The target is a YbhB/YbcL family Raf kinase inhibitor-like protein.

Target sequence: MLPFVLTSPDVHPGAPVPRAFVWNADGCEGANRAPRLTWRNAPRTTEHLRLTVIDRDVPKAGGWVHWNVTNIPRGARGIGPLLPRGAVAGMNDFGTAGWGGPCPPPGELHHYTFRVEALDAAGRTVGDASFVAVYRR

Starting nanobody, numbered sequentially along the chain: QVQLQESGGGLVQAGGSLRLSCAASGYTFSINFMGWYRQAPGKEREFVAAIDRDGSTDYADSVKGRFTISRDNAKNTVYLQMNSLKPEDTAVYYCAALGGRRPFETYWGQGTQVTVSS

Predicted starting complex, target first:
Amino acid sequence: MLPFVLTSPDVHPGAPVPRAFVWNADGCEGANRAPRLTWRNAPRTTEHLRLTVIDRDVPKAGGWVHWNVTNIPRGARGIGPLLPRGAVAGMNDFGTAGWGGPCPPPGELHHYTFRVEALDAAGRTVGDASFVAVYRR
Amino acid sequence: QVQLQESGGGLVQAGGSLRLSCAASGYTFSINFMGWYRQAPGKEREFVAAIDRDGSTDYADSVKGRFTISRDNAKNTVYLQMNSLKPEDTAVYYCAALGGRRPFETYWGQGTQVTVSS
């Protein structure tokens, strides 16, 4: 059985999030583009997937939500600026729908967990994959 | 200038309990988000627990069921009740608060040492 794996051509594990994907307000000068994410080997019982990007270096219950995409169809192999048909872009903690890029306080290095979760027909998690990227402005 | 001061750290045997407090001062607005982090020697600082002004809480998996975060909104003070302590809980514990307006500022305490002996 091959492992369920999440990767990105745009954001690499352990590396800084590139400026193109960084928040574009509040003193941050990124372009706020949604990064492309890809995964492979989701469990065979997968009916839907959920993709989140969360910063836990903020003292907020649930962390700071940068991306929360739900109802991703089981046949999808990734997301990016365009979402697969049926996927739902939830609200981020900047108060907008979809992706909101990193914008930590100046001088602080924050960790952003990119996580894809596979769900079966009963809504139970049957697999997940993640990586962590960083950013300091 | 907002300042955070932790207290309640110390040396305790495994299985014991400690209660940490963190008092905020020097603020001119409500502090909505407060939490605890910890850092062991040679490791990165890690999340322990958070509590929002509305009472919503969140915990790291490693402390769920053993630690309880609470707050007194009138005093802008946050507490961490630590039960069933283990040697791996040994760390400096930092209080943190996030300001309630943009651009957000994070305030950190100086830390309080917790040492759990086996």
């Amino acid at each position: 059985m091959l492992p369920f794996v999440l990767t990105s051509p745009d954001v690499h594990p352990g590396a800084p999030v590139p400026r193109a994907f960084v928040w574009n307000a509040d003193g941050c000068e990124g372009a706020n583009r949604a990064p492309r994410l890809t995964w492979r080997n989701a469990p065979r019982t997968t009916e839907h997937l959920r993709l989140t990007v969360i910063d836990r270096d903020v003292p907020k219950a649930g962390g700071w939500v940068h991306w929360n995409v739900t109802n991703i169809p089981r046949g999808a192999r990734g997301i990016g600026p365009l979402l697969p048909r049926g996927a739902v872009a939830g609200m981020n903690d900047f108060g907008t729908a979809g992706w909101g890029g990193p914008c930590p306080p100046p001088g602080e290095l924050h960790h952003y967990t990119f996580r894809v979760e596979a769900l079966d027909a009963a809504g139970r998690t049957v697999g997940d994959a993640s990586f962590v990227a960083v950013y300091r402005r | 200038q907002v300042q955070l001061q932790e207290s309640g750290g110390g040396l305790v045997q495994a299985g014991g309990s400690l209660r940490l407090s963190c008092a905020a001062s020097g603020y001119t607005f409500s502090i909505n988000f407060m939490g605890w982090y910890r850092q062991a020697p040679g490791k990165e600082r890690e999340f322990v627990a958070a509590i929002d002004r509305d009472g919503s809480t969140d915990y790291a998996d490693s402390v769920k069921g053993r630690f309880t975060i609470s707050r007194d909104n009138a005093k802008n003070t946050v507490y961490l009740q630590m039960n069933s302590l283990k040697p791996e809980d040994t760390a400096v514990y930092y209080c943190a608060a996030l300001g309630g307006r943009r651009p957000f500022e994070t305030y950190w305490g100086q830390g309080t040492q917790v040492t759990v002996s086996s």

Every structure and outcome described here comes from computational prediction, and none has been measured.

What happens when the starting nanobody receives D58S/R102L?

Result: The pair is predicted to be strongly deleterious. In the parent sequence, D58 in CDR2 forms a salt bridge with target R56, rests against target A61 and hydrogen-bonds to the backbone of target G62. R102 in CDR3 forms another salt bridge, with target D26. The variant has no reliable pose, plausibly because it gives up both charge pairs at once.

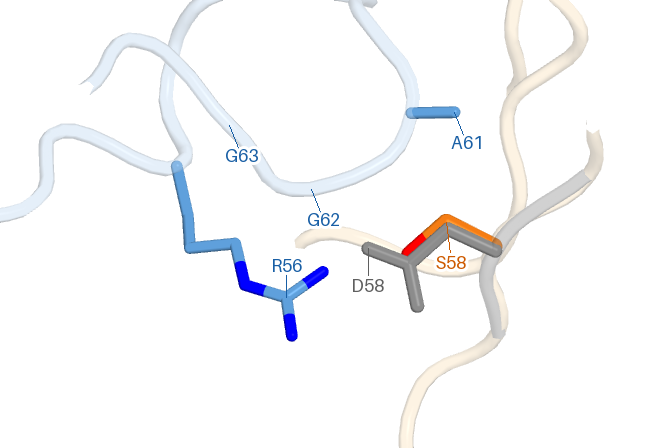
D58S laid onto the parent's pose near target R56, A61, G62 and G63, with the old side chain gray, the new one orange and target residues blue. In every panel, a dashed line is a polar contact in that particular model; the text counts only contacts that most of the models share.

How does the nanobody respond to E105V/T106S in CDR3?

Result: This variant is predicted to be beneficial and becomes the parent sequence. Binder position 105 has no consistent target contact as either glutamate or valine. T106 only grazes target P105, whereas S106 sits against it and hydrogen-bonds to target E108. Binder M34 also gains a backbone hydrogen bond with target P59. The smaller serine may place its hydroxyl more easily, though either mutation could be responsible for the gain.

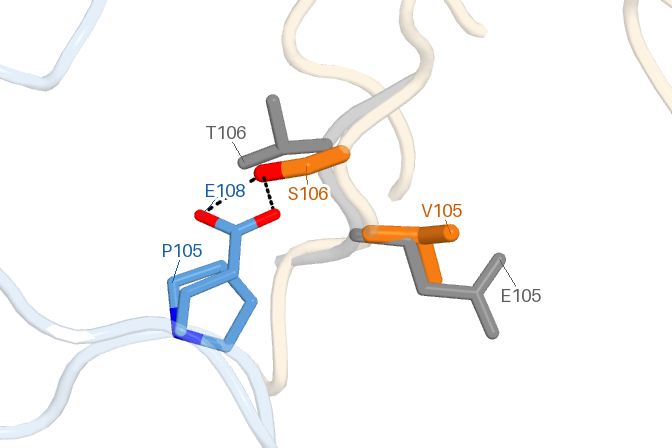
T106S and E105V, shown with target P105 and E108.

What does D52N/S106D do?

Result: A strongly deleterious effect is predicted. In CDR2, N52 keeps the aspartate's packing and backbone hydrogen bond with target A61. D106, however, loses the serine's contacts with target P105 and E108, perhaps because the two carboxylates repel. Binder P103 and F104 gain some packing, but three hydrogen bonds disappear: binder M34 to target P59, binder Y37 to target R56, and binder E44 to target H111.

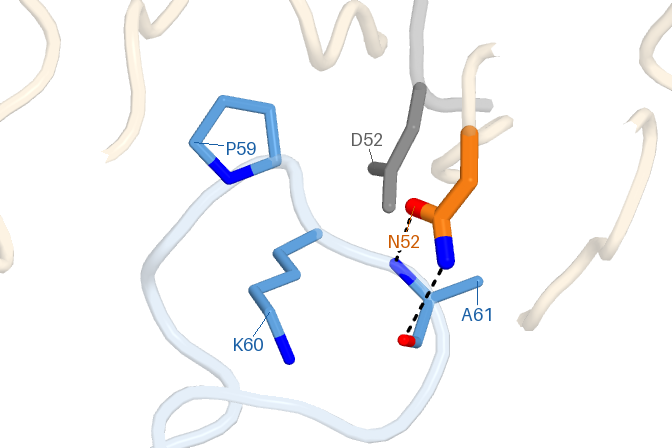
D52N beside target P59, K60 and A61.

How does D52R/P103A fare?

Result: It is predicted to be highly deleterious. A long, positive arginine replaces the short aspartate that holds target A61, close to the positive target K60. In CDR3, P103 only brushes target D26 and R137, but proline can stiffen a loop. Either change might explain why no dependable pose emerges.

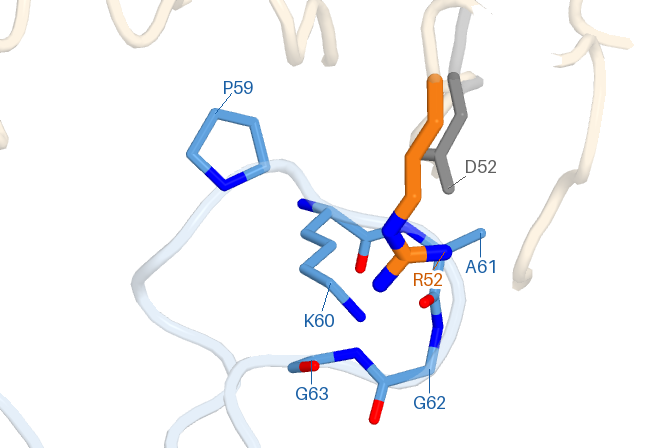
D52R overlaid on the parent's pose, with target P59 through G63.

What is the effect of D58T/P103S?

Result: The prediction is strongly deleterious. Threonine cannot reproduce the salt bridge between binder D58 and target R56, and serine lacks proline's restraint on the CDR3 backbone. The variant cannot be placed confidently on the target, and the two effects cannot be separated.

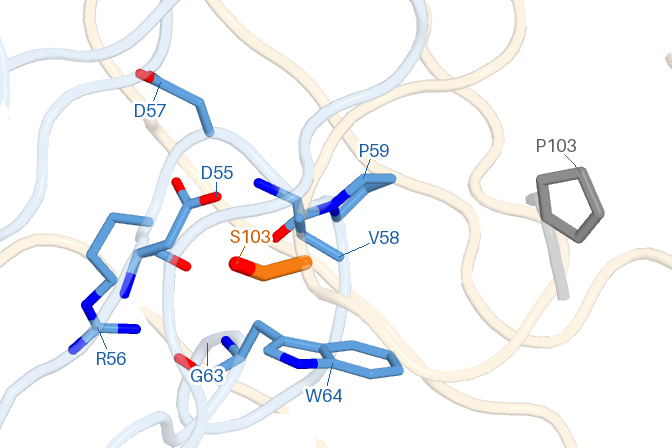
P103S overlaid on the parent's pose, with target D55 through P59, G63 and W64.

What about F33L/G35A in CDR1?

Result: Together these mutations are predicted to be severely deleterious. Binder F33 lies against target P59 and K60, while G35 just reaches target P59. The variant yields no trustworthy pose. Leucine changes the packing shape, and alanine's added methyl group may crowd the target proline.

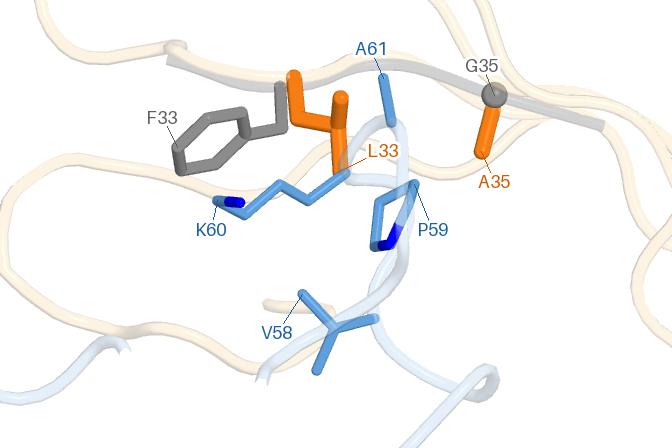
F33L and G35A laid onto the parent's pose next to target V58, P59, K60 and A61.

How is binding expected to change with L98D/R102K in CDR3?

Result: This combination is predicted to be strongly deleterious, leaving the pose uncertain. Binder L98 covers target P59, a nonpolar surface poorly suited to aspartate. Binder R102 packs against target D26 and F94, forming a salt bridge with the first and a backbone hydrogen bond with the second. Lysine keeps the charge but may be unable to serve both partners as arginine's broad guanidinium group does.

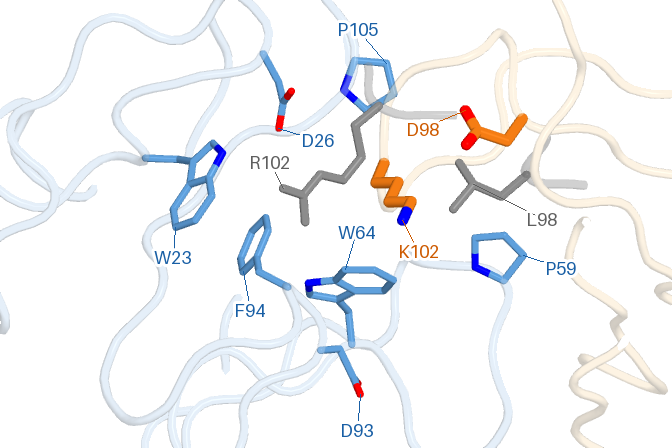
R102K and L98D among target W23, D26, P59, W64, D93, F94 and P105.

What follows from F104M/S106L?

Result: The variant is predicted to be very deleterious and has no convincing pose. Methionine removes the aromatic ring that binder F104 sets against target W64. Leucine cannot make the hydrogen bond from binder S106 to target E108. Either loss could loosen this stretch of CDR3.

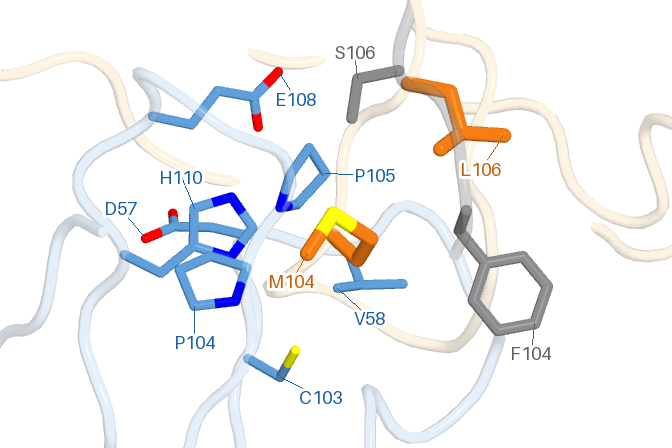
F104M and S106L laid onto the parent's pose, with target D57, V58, C103, P104, P105, E108 and H110.

What does F33S/T57V bring?

Result: The pair is predicted to be beneficial and is carried forward as the parent sequence. Binder S33 still touches target K60 but no longer P59, while position 57 in CDR2 only skims target A61 before and after. Binder L98 gains packing against target V58 and K60, and binder F104 against target V58. Binder M34 and A50 lose their hydrogen bond and packing, respectively, with target P59. Removing the ring may let the target loop settle toward CDR3, although T57V could also contribute.

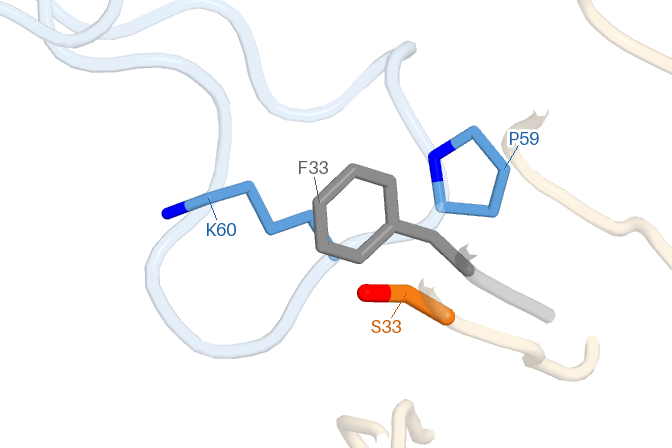
F33S beside target P59 and K60.

What happens with S106N alone?

Result: This mutation is predicted to be beneficial and joins the parent sequence. By now, binder S106 makes only glancing contact with target P59, P105 and E108. N106 hydrogen-bonds to both target E108 and the backbone of target D57. Its longer, uncharged amide seems able to link two parts of the target that serine hardly reaches.

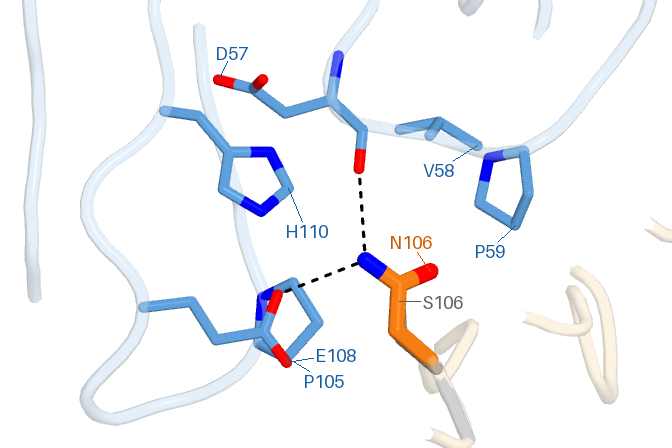
S106N with target D57, V58, P59, P105, E108 and H110.

How does S33Y/D52W compare with this parent sequence?

Result: It is predicted to be strongly deleterious. Binder S33 and D52 meet the neighboring target residues K60 and A61, and both become large aromatics. No reliable pose remains, which suggests crowding of the target loop or the cost of losing the aspartate's backbone hydrogen bond.

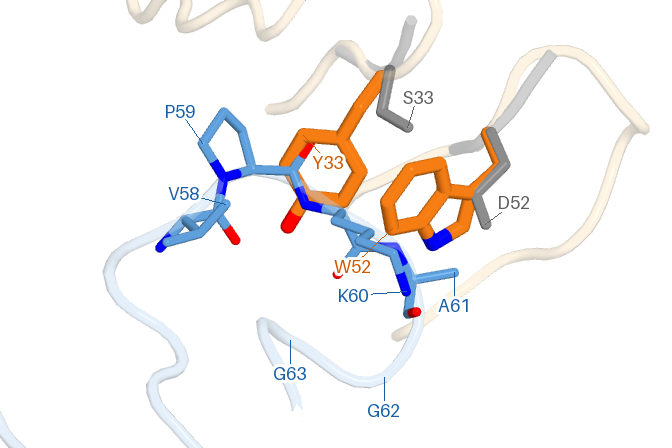
S33Y and D52W overlaid on the parent's pose, with target V58 through G63.

What does S33E do on its own?

Result: A large deleterious effect is predicted. Binder E33 keeps the packing against target K60 and adds a hydrogen bond to the backbone of target A61, but forms no salt bridge with the lysine. Binder D52 loses both its contacts with that alanine, and binder R102 loses its packing against target F94. The glutamate appears to displace the aspartate, so a new hydrogen bond can come at a net cost.

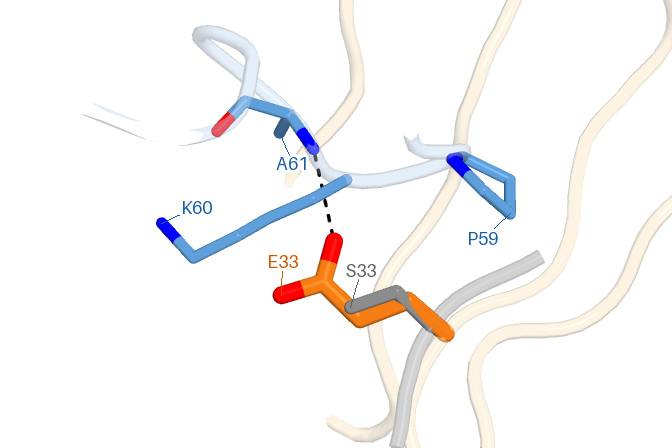
S33E near target P59, K60 and A61.

How does S33Y/D58G turn out?

Result: This variant is predicted to be deleterious. Binder Y33 still lies against target K60, but G58 gives up the salt bridge to target R56 and the hydrogen bond to target G62, and scarcely touches target A61. Binder M34 regains its backbone bond with target P59, and binder P103 gains packing against target V58 and W64. Meanwhile, binder L98, R102 and F104 lose packing against target K60, D26 and V58, respectively. The pose survives, so D58 looks helpful but not indispensable, and tyrosine at 33 need not prevent docking.

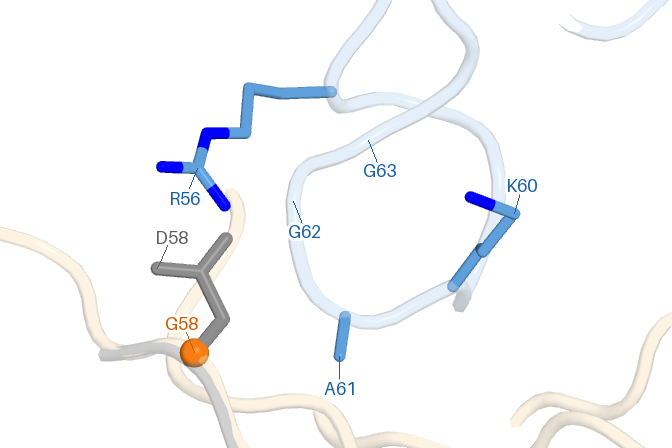
D58G with target R56, K60, A61, G62 and G63.

What is the effect of D52Y/S56Q in CDR2?

Result: The mutations are predicted to be highly deleterious, with no dependable pose. Binder S56 barely reaches target A61, whereas D52 packs against it and hydrogen-bonds to its backbone. As with arginine and tryptophan, bulk at 52 is a likely problem, though each of these residues is tested alongside another mutation.

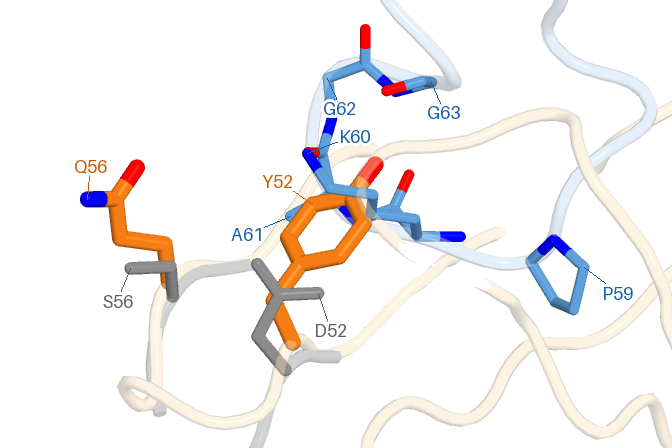
D52Y and S56Q laid onto the parent's pose, with target P59 through G63.

What happens with V57L/N106D?

Result: This pair is predicted to be strongly deleterious. Binder position 57 remains at the fringe of target A61. D106 loses the asparagine's hydrogen bonds to target D57 and E108 and makes no consistent contact. Aspartate has nearly the same shape as asparagine, but it lacks the amide donor and brings negative charge toward an acidic patch, which probably explains much of the decline.

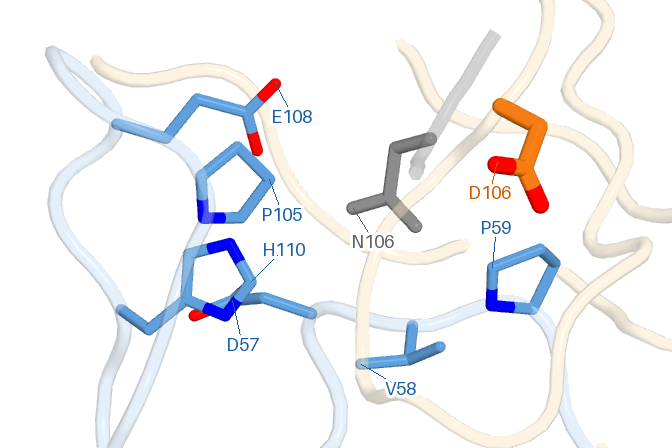
N106D with target D57, V58, P59, P105, E108 and H110.

The best design carries F33S/T57V/E105V/T106N. It has a confidently modelled interface and is predicted to bind far better than the starting nanobody.

Final sequence: QVQLQESGGGLVQAGGSLRLSCAASGYTFSINSMGWYRQAPGKEREFVAAIDRDGSVDYADSVKGRFTISRDNAKNTVYLQMNSLKPEDTAVYYCAALGGRRPFVNYWGQGTQVTVSS

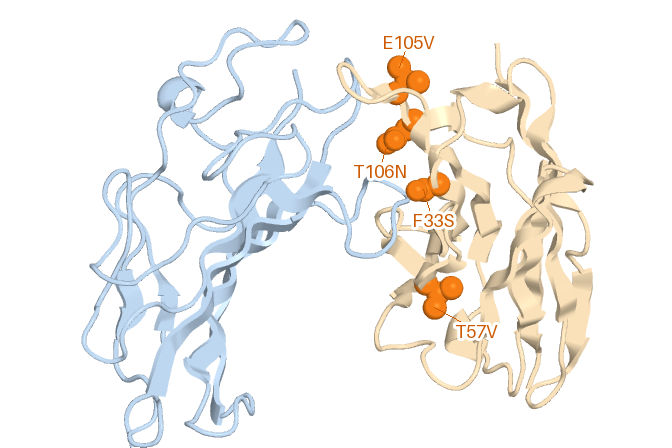
The whole final complex, with the target pale blue, the binder pale orange and the side chains that differ from the start as orange spheres.

The predictions favor a binder that holds the target loop from R56 to G62 with nonpolar packing and backbone hydrogen bonds. Binder A96 and L98 cover target P59, with L98 also reaching V58 and K60, while the aromatic binder F104 meets target V58, W64 and P105. Small residues, binder S33 and A50, lie against target K60, and the short binder D52 holds target A61. The framework takes part too, though it is never varied here: binder Y37 bonds to the backbone of target R56 and V58, F47 packs against target R56, E44 bonds to target H111, and W108 to target E108.

Around this core, the predictions favor aspartate at binder 58 opposite target R56, arginine at 102 against target D26 and F94, and an uncharged hydrogen-bond donor at 106, with asparagine the best tried. They disfavor glutamate at 33 most clearly. On the evidence of paired mutations, they also argue against aspartate at 98 or 106, bulky residues at 52, and replacing binder G35, P103 or F104.